Researcher: The binder covers a surface of Clostridia porphobilinogen deaminase made of helices and loops, where arginines mix with hydrophobic side chains.

The target sequence is MKRRLRAGTRGSKLARRQTAWVIARIREKYPELEIEEVIISTKGDRDRSPFSQLVRGGDIGLFTKELEKALLKGEIDLAVHSLKDLPVVLPQGLILGAVPERAVPFDAVVTREGVRLADLPPGSRLGTSSLRRSAQIRYHYPDLSFVDLRGNLDTRIRKLQRGEVDAVILAAAGLMRLGYKENDYALLPPDLCLPAPGQGALAVEIRSDDHLLRDICCDVLDDYRSRQAVTAERALLQELGGGCRLPLGAYACIEGDDLLLRGAVASPDGSRLLQGQAAGAAGRPLEVGRSLAKILIEKGAKEILAGE

The starting 75-residue minibinder is MNESVTITEYTEDFIDYIQVDFWDGEREIISVIFRPDGTVVDVSLNPKLLPASDPLVQEYVEFVERRFGVTVTLD

The predicted pose of the binder on its target:
Amino acid sequence: MKRRLRAGTRGSKLARRQTAWVIARIREKYPELEIEEVIISTKGDRDRSPFSQLVRGGDIGLFTKELEKALLKGEIDLAVHSLKDLPVVLPQGLILGAVPERAVPFDAVVTREGVRLADLPPGSRLGTSSLRRSAQIRYHYPDLSFVDLRGNLDTRIRKLQRGEVDAVILAAAGLMRLGYKENDYALLPPDLCLPAPGQGALAVEIRSDDHLLRDICCDVLDDYRSRQAVTAERALLQELGGGCRLPLGAYACIEGDDLLLRGAVASPDGSRLLQGQAAGAAGRPLEVGRSLAKILIEKGAKEILAGE
Amino acid sequence: MNESVTITEYTEDFIDYIQVDFWDGEREIISVIFRPDGTVVDVSLNPKLLPASDPLVQEYVEFVERRFGVTVTLD
Repeated sequence: MKRRLRAGTRGSKLARRQTAWVIARIREKYPELEIEEVIISTKGDRDRSPFSQLVRGGDIGLFTKELEKALLKGEIDLAVHSLKDLPVVLPQGLILGAVPERAVPFDAVVTREGVRLADLPPGSRLGTSSLRRSAQIRYHYPDLSFVDLRGNLDTRIRKLQRGEVDAVILAAAGLMRLGYKENDYALLPPDLCLPAPGQGALAVEIRSDDHLLRDICCDVLDDYRSRQAVTAERALLQELGGGCRLPLGAYACIEGDDLLLRGAVASPDGSRLLQGQAAGAAGRPLEVGRSLAKILIEKGAKEILAGE
Repeated sequence: MNESVTITEYTEDFIDYIQVDFWDGEREIISVIFRPDGTVVDVSLNPKLLPASDPLVQEYVEFVERRFGVTVTLD
């Protein structure tokens, strides 16, 4: 078997490390496979200005949609994503070939002093652009000041270090994958801030008709318990509308054959927090997600999501 | 100065962003963040490193505008 696999990647340090991890797992079991990382540029190779020569790291990695187009055209064979960034409905002809074992799904707080969220002085500036994070935390800590903070994970940490904010909220899985240690951050309990649907999981996206790579994904990468848990979380997201500004937290866990899904919808001002849970068979995660959506809708979730 | 540029992407709430950073070694001089449609959502200049009037800052802005078809406003 002498097939060459092409793995598409985004340009960020996190995305490159996630893709490299997947490739290493495949190579460990299939050392005869040739696997190449491919960076697909949209416009960068046409600019010959002196400033373009200062660009480090080669061509830029691309967005989810550009990677999906490259998959469909056969320019790459697999794409690795943070699952929370991948829309619930994939393009026709693409499937989620694997969900590897999920990393820690929770959020974390990073401060310059290494303190917990509860230990921040009143009026401390908490940096986040995420309604899911700010709405849930504001409900519990109305005395914190929230600052819109933009940039990739490394950029947000740099903005913290140079004093633009006093704390940042980041996904713990992203911190771990970039090499941060447990003493560099404090996990947020799920009772304070439920994570984004699929947070902590990677997604390996492939063409649906690529049977060899489906078999490799199943053999080496896919983790059943992780897949079922995130499937329930993403079903909840889809049933509640799936909008890009949805302040929704979701977390599923599996004990034996039982799946428990927790969900929360918070108003952006932090004055309301709707919570619920649903349980069912791990083999039927879509039903659990839909059941919890029904519960949250009965509690008024549609009004929170539409009333702004 | 040990000049470099990085171009990266990130996603938040299912929205993709392009981030272009200009560096002096490990110190970020300026960043521009925009959506693929060309909408600039953040421009962050560190005036302690270079002022907005500095020719290198202006040349960086022109590079970003030409390469990505965006309009960058400095404050």

Modeller: The structures and outcomes here are all computed predictions, untested by experiment. Each binder mutant is compared with the working design, the best so far, and its mutations are carried forward only if it does better.

Researcher: What does S4->Y/Y17->V do?

Modeller: Binder S4 hydrogen-bonds to target R56, while binder Y17 only grazes target F63 and R150. The pair is predicted to weaken binding greatly. The mutant cannot be placed reliably on the target, so contacts offer no explanation.

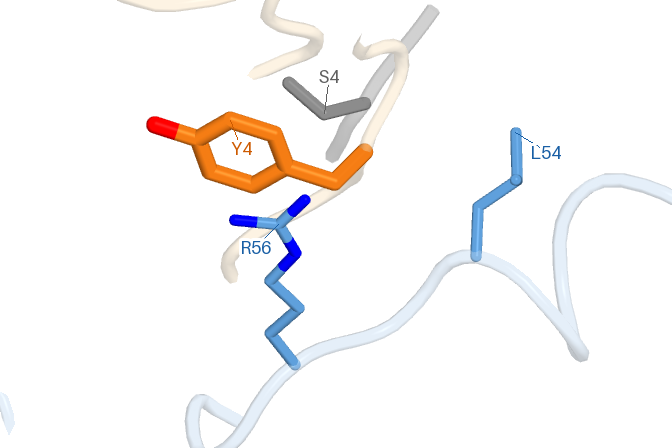
S4->Y near target L54 and R56, with the old side chain gray, the new one orange and target residues blue. Throughout, dashed lines are the polar contacts of just the one model drawn; the text follows the consensus of the predictions, so the two can differ.

Researcher: And D16->E, where the aspartate in strand 2 rests against target F63?

Modeller: Predicted binding is essentially unchanged. Glutamate keeps that contact, forms a salt bridge with target R10 and hydrogen-bonds to target T64. The cost of desolvating and ordering a longer side chain may offset those bonds.

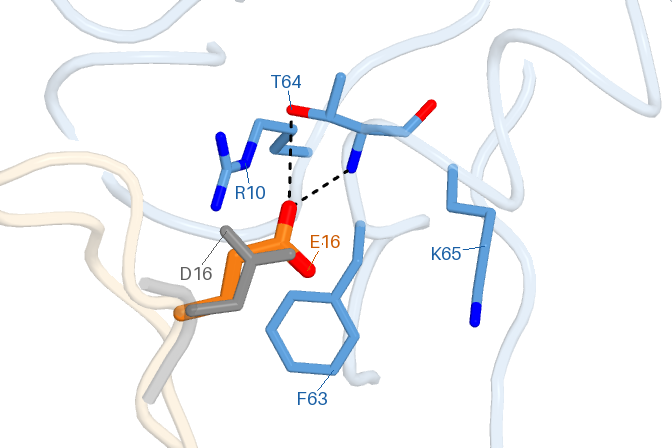
D16->E with target R10, F63 and T64.

Researcher: What about E9->M/E12->S, in strand 1?

Modeller: Binder E9 forms a salt bridge with target R10 and touches target F63; binder E12 skims target S129 and S130. This mutant is predicted to weaken binding. Methionine lies along target I60 through F63, and serine finds no lasting partner. Removing two acids near a basic surface may be the cost.

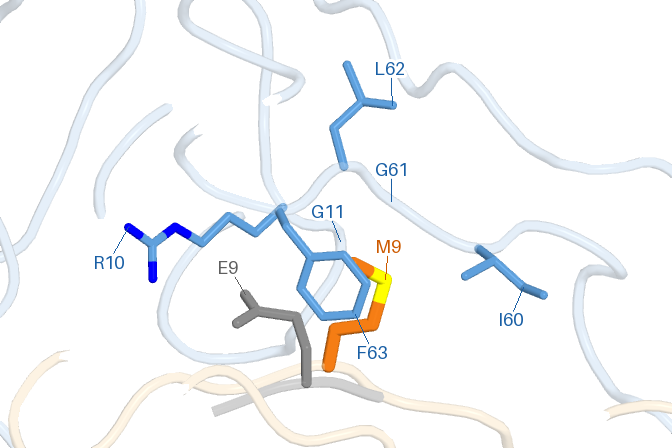
E9->M beside target R10 and I60 through F63.

Researcher: Binder Q19, in strand 2, hydrogen-bonds to target T155 and the backbone of target N152. How does Q19->E fare?

Modeller: It is predicted to strengthen binding, and joins the working design. Glutamate retains both bonds, adds another to target N152 and settles against target T155. It probably suits this site because it keeps glutamine's reach while offering a charged hydrogen-bond acceptor.

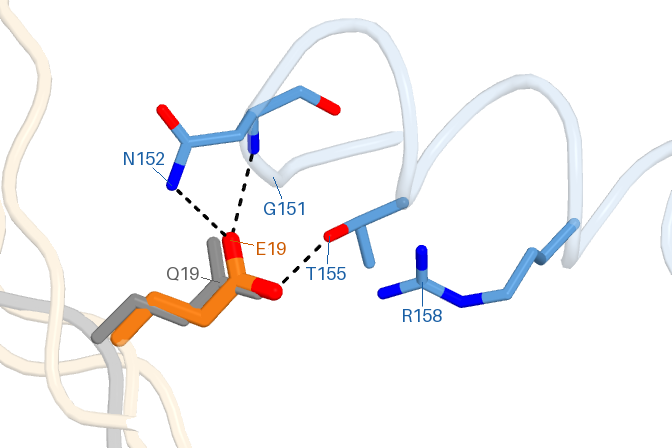
Q19->E with target N152, T155 and R158.

Researcher: The binder's own F63, in its helix, touches target S49 and F51. What comes of F63->W?

Modeller: Modelled binding stays about level. Tryptophan contacts target F51, S52 and V55 and hydrogen-bonds to that serine, so the site seems to accept either aromatic ring.

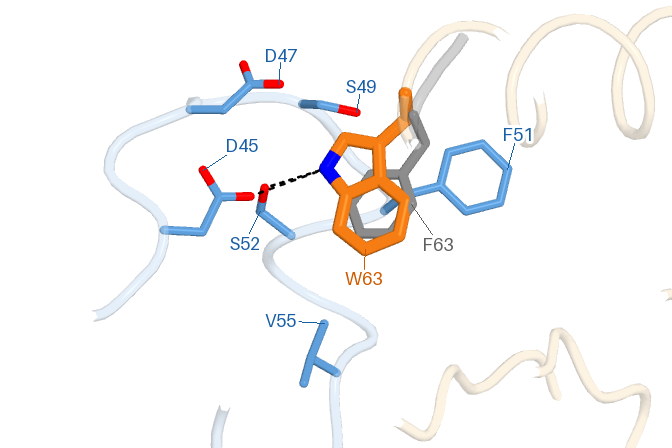
Binder F63->W among target S49, F51, S52 and V55.

Researcher: Binder Y17, in strand 2, now hydrogen-bonds to target R150. What about Y17->M?

Modeller: That is predicted to weaken binding sharply. Methionine only brushes target F63 and R150, and strand 1 loses hydrogen bonds to target L54 and R56. Tyrosine's ring and hydroxyl may help seat the whole binder, which would also fit the earlier mutant containing Y17->V.

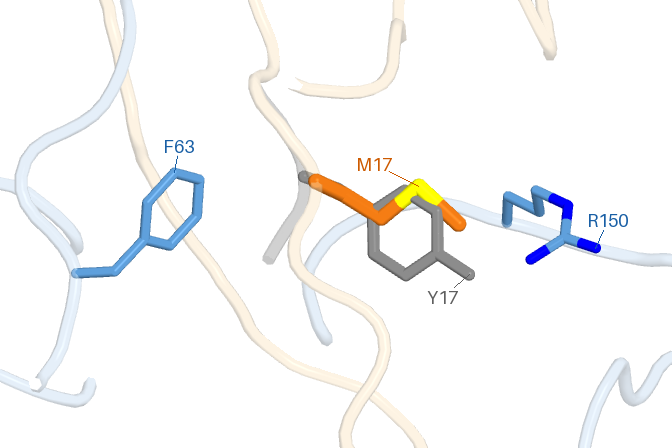
Y17->M near target F63 and R150.

Researcher: How about F14->I/E59->R?

Modeller: Binder F14, in a loop, nestles among target D85, L86, P87, L237, G243 and C244; binder E59, in the helix, touches target F51. Binding is predicted to weaken. Isoleucine retains only target D85, P87 and C244, arginine still meets target F51, and the binder shifts. Poorer filling of the pocket is plausible, though the charge reversal may contribute.

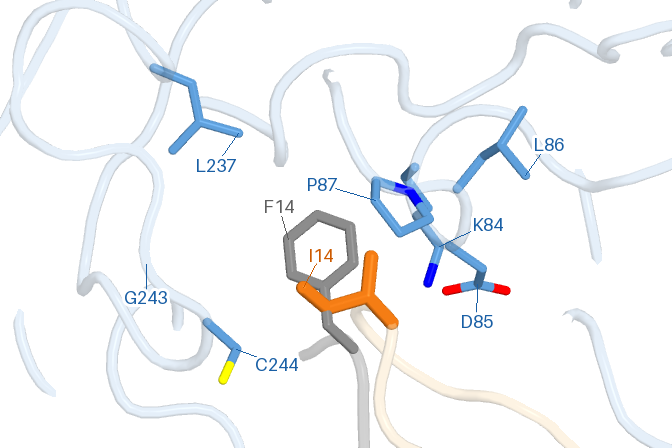
F14->I among target D85, L86, P87, L237 and C244.

Researcher: And W23->D/Y60->D?

Modeller: Binder W23, in strand 2, leans on target R158, and binder Y60, in the helix, on target F51. Together the mutations are predicted to weaken binding. Neither aspartate holds a contact, and the binder moves, losing hydrogen bonds to target L54 and R56. Small acids probably cannot replace broad aromatic surfaces.

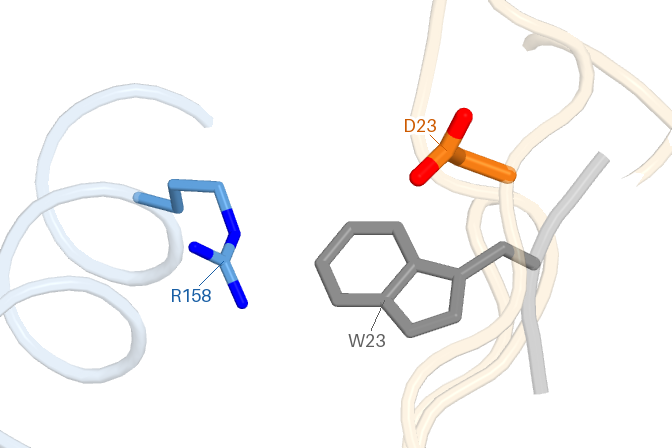
W23->D beside target R158.

Researcher: What happens with E3->R/I18->V?

Modeller: Binder E3, in strand 1, hardly reaches target F51 and L54; binder I18, in strand 2, contacts target F63. Expected binding is much the same. Arginine rests on target L54 and valine on target I60 and F63, apparently an even exchange.

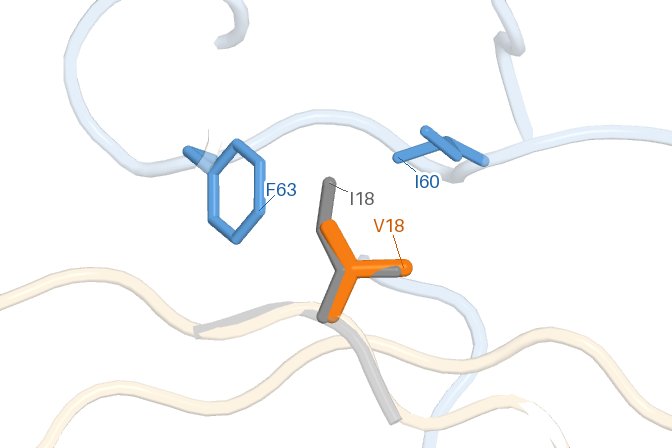
I18->V with target I60 and F63.

Researcher: Binder I7, in strand 1, sits against target V55 and I60. What does I7->T do?

Modeller: It leaves predicted binding about where it is. Threonine keeps only target I60, and binder V5 loses some packing, but a salt bridge from binder E9 to target R10 may help compensate.

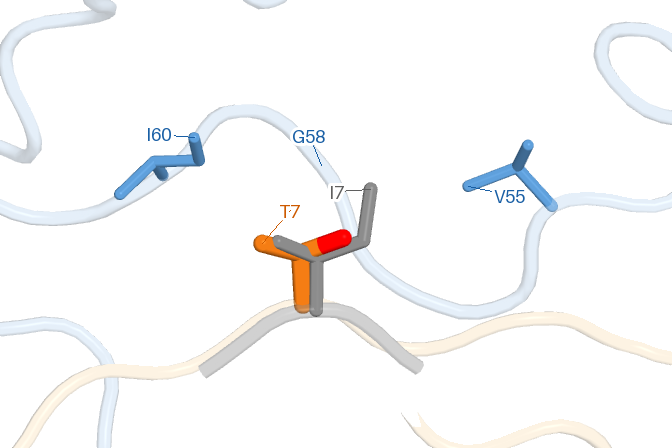
I7->T near target V55 and I60.

Researcher: And T11->D/F68->S?

Modeller: Binder T11, in strand 1, hydrogen-bonds to target R10 and touches target D85; binder F68, in the helix, contacts target I60. A large weakening of binding is predicted, with no trustworthy arrangement of the complex. Repulsion from target D85 or loss of hydrophobic bulk could be responsible, but both are conjecture.

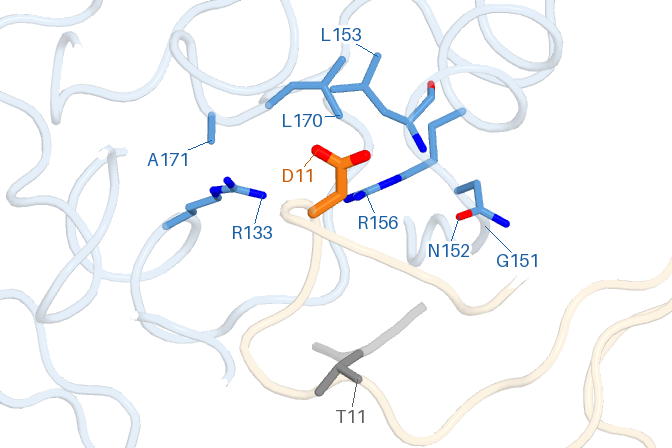
T11->D laid onto the earlier design's pose, near target R133, N152 and R156.

Researcher: Binder E19 bonds to target N152 and T155. What about E19->N?

Modeller: Asparagine is predicted to weaken binding. It keeps the bonds the original glutamine makes, but lacks glutamate's extra bond to target N152 and its packing against target T155. Being shorter and neutral probably costs it.

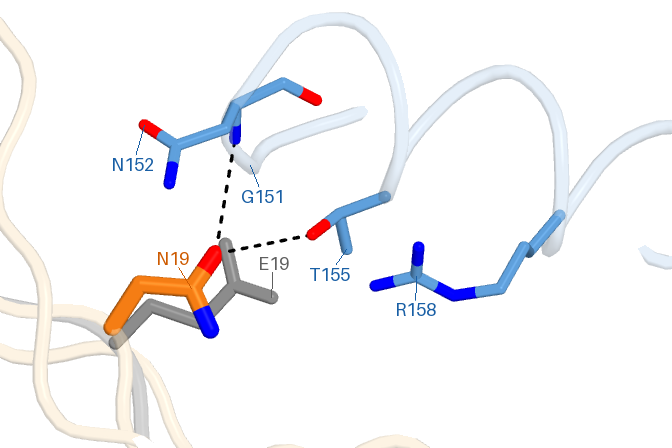
E19->N with target N152, T155 and R158.

Researcher: How does E19->D/F63->W fare?

Modeller: Binder E19 holds target N152 and T155, while binder F63 meets target S49 and F51. This pair is predicted to weaken binding severely. Aspartate bonds only to target T155; tryptophan keeps the ring contacts and bonds to target D47 and S52. Since F63->W alone changes little, aspartate's short reach is the likely cause. Charge alone seems insufficient.

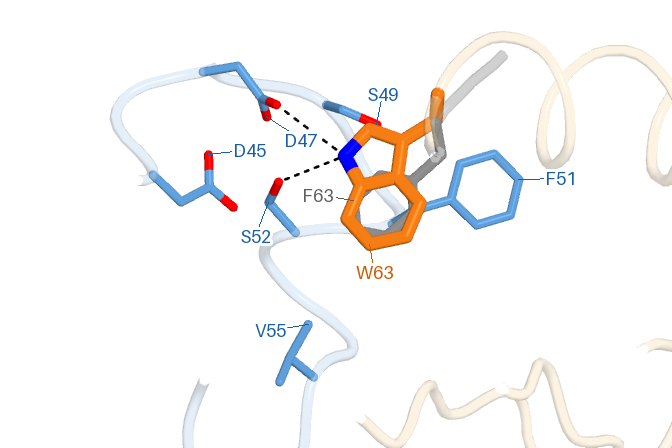
Binder F63->W with target D47, S49, F51 and S52.

Researcher: And E19->Q/W23->F, replacing the glutamate at target N152 and T155 and the tryptophan on target R158?

Modeller: The prediction is weaker binding. Glutamine gives up the extra bond to target N152, while phenylalanine still covers target R158. Undoing Q19->E could be explanation enough, so the smaller ring's effect is unclear.

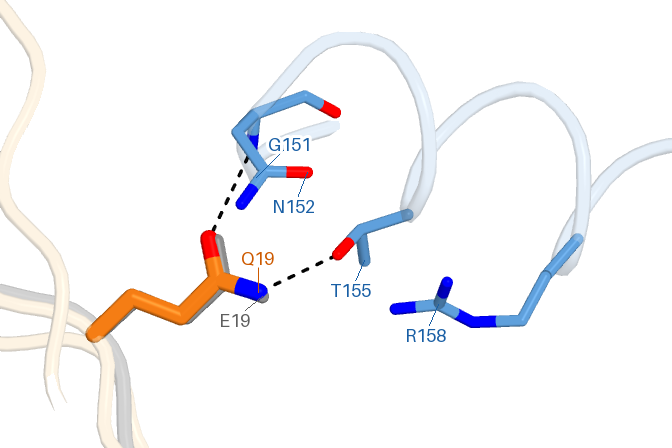
E19->Q beside target N152, T155 and R158.

Researcher: What comes of W23->Y/R67->N?

Modeller: Binder W23 lies on target R158, and binder R67, in the helix, forms a salt bridge with target D45. These mutations are expected to weaken binding. Tyrosine stays on target R158 and adds a hydrogen bond, whereas asparagine has no stable contact. The lost bridge is a plausible cause, though neither mutation appears alone.

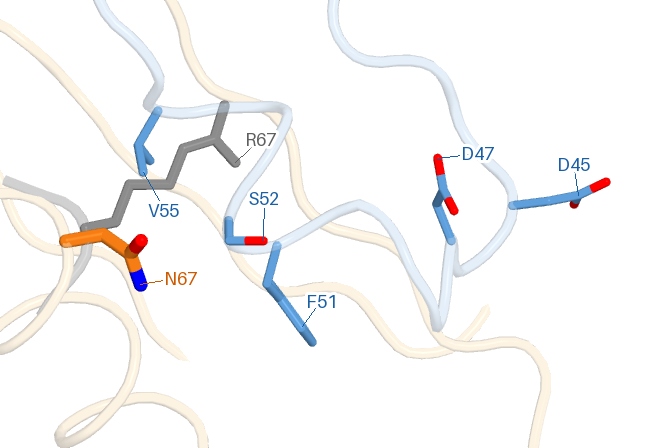
R67->N near target D45 and D47.

Researcher: What about Y10->W/E12->D, in strand 1?

Modeller: Binder Y10 rests on target G151 and N152, hydrogen-bonding to the glycine's backbone; binder E12 now pairs with target R156. Predicted binding weakens. Tryptophan keeps the packing without the bond, and aspartate switches to target K84, close to the like charge of target D85. Either change could hurt.

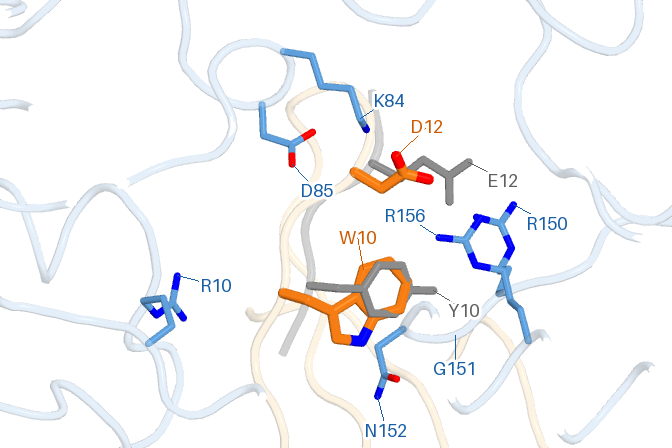
Y10->W/E12->D among target K84, D85, G151, N152 and R156.

Researcher: And E3->L/E9->T, in the same strand?

Modeller: Binder E3 grazes target F51 and L54; binder E9 now bonds to the backbone of target G61 and touches target F63. The pair is predicted to strengthen binding and enters the working design. Leucine lies against target L54, and threonine against target F63. Uncharged side chains may suit these hydrophobic neighbours, but that is an incomplete explanation, since the mutant containing E9->M fares worse. Neither mutation can take sole credit.

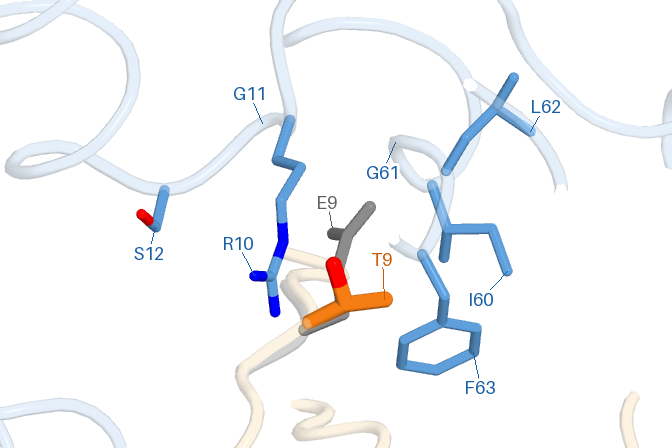
E9->T with target R10, G61 and F63.

Researcher: Which design is best overall?

Modeller: The one carrying E3->L/E9->T/Q19->E. It is predicted to bind far more strongly than the start, with a confidently modelled interface.

Its sequence is MNLSVTITTYTEDFIDYIEVDFWDGEREIISVIFRPDGTVVDVSLNPKLLPASDPLVQEYVEFVERRFGVTVTLD

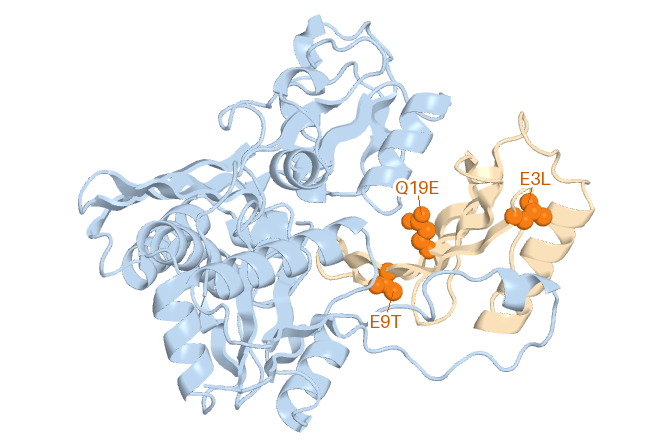
The whole final complex, target pale blue and binder pale orange, with side chains that differ from the start as orange spheres.

Researcher: So what does this target want from a binder?

Modeller: The predictions most clearly favor glutamate at binder position 19, with the length and charge to engage target N152 and T155, and tyrosine at 17, facing target R150. They also favor leucine at 3 together with threonine at 9, on a strand whose V5 makes backbone hydrogen bonds with target L54 and R56.

Paired mutations give less certain support for keeping the binder's aromatic F14, W23, Y60 and F68, the hydroxyls of its Y10 and T11, and the charges of its E12 and R67. Binder positions 7, 16, 18 and 63 tolerate the replacements tried, without predicted gain. The predictions argue against shortening or neutralizing binder E19, giving up binder Y17, or trading interface rings for small polar side chains.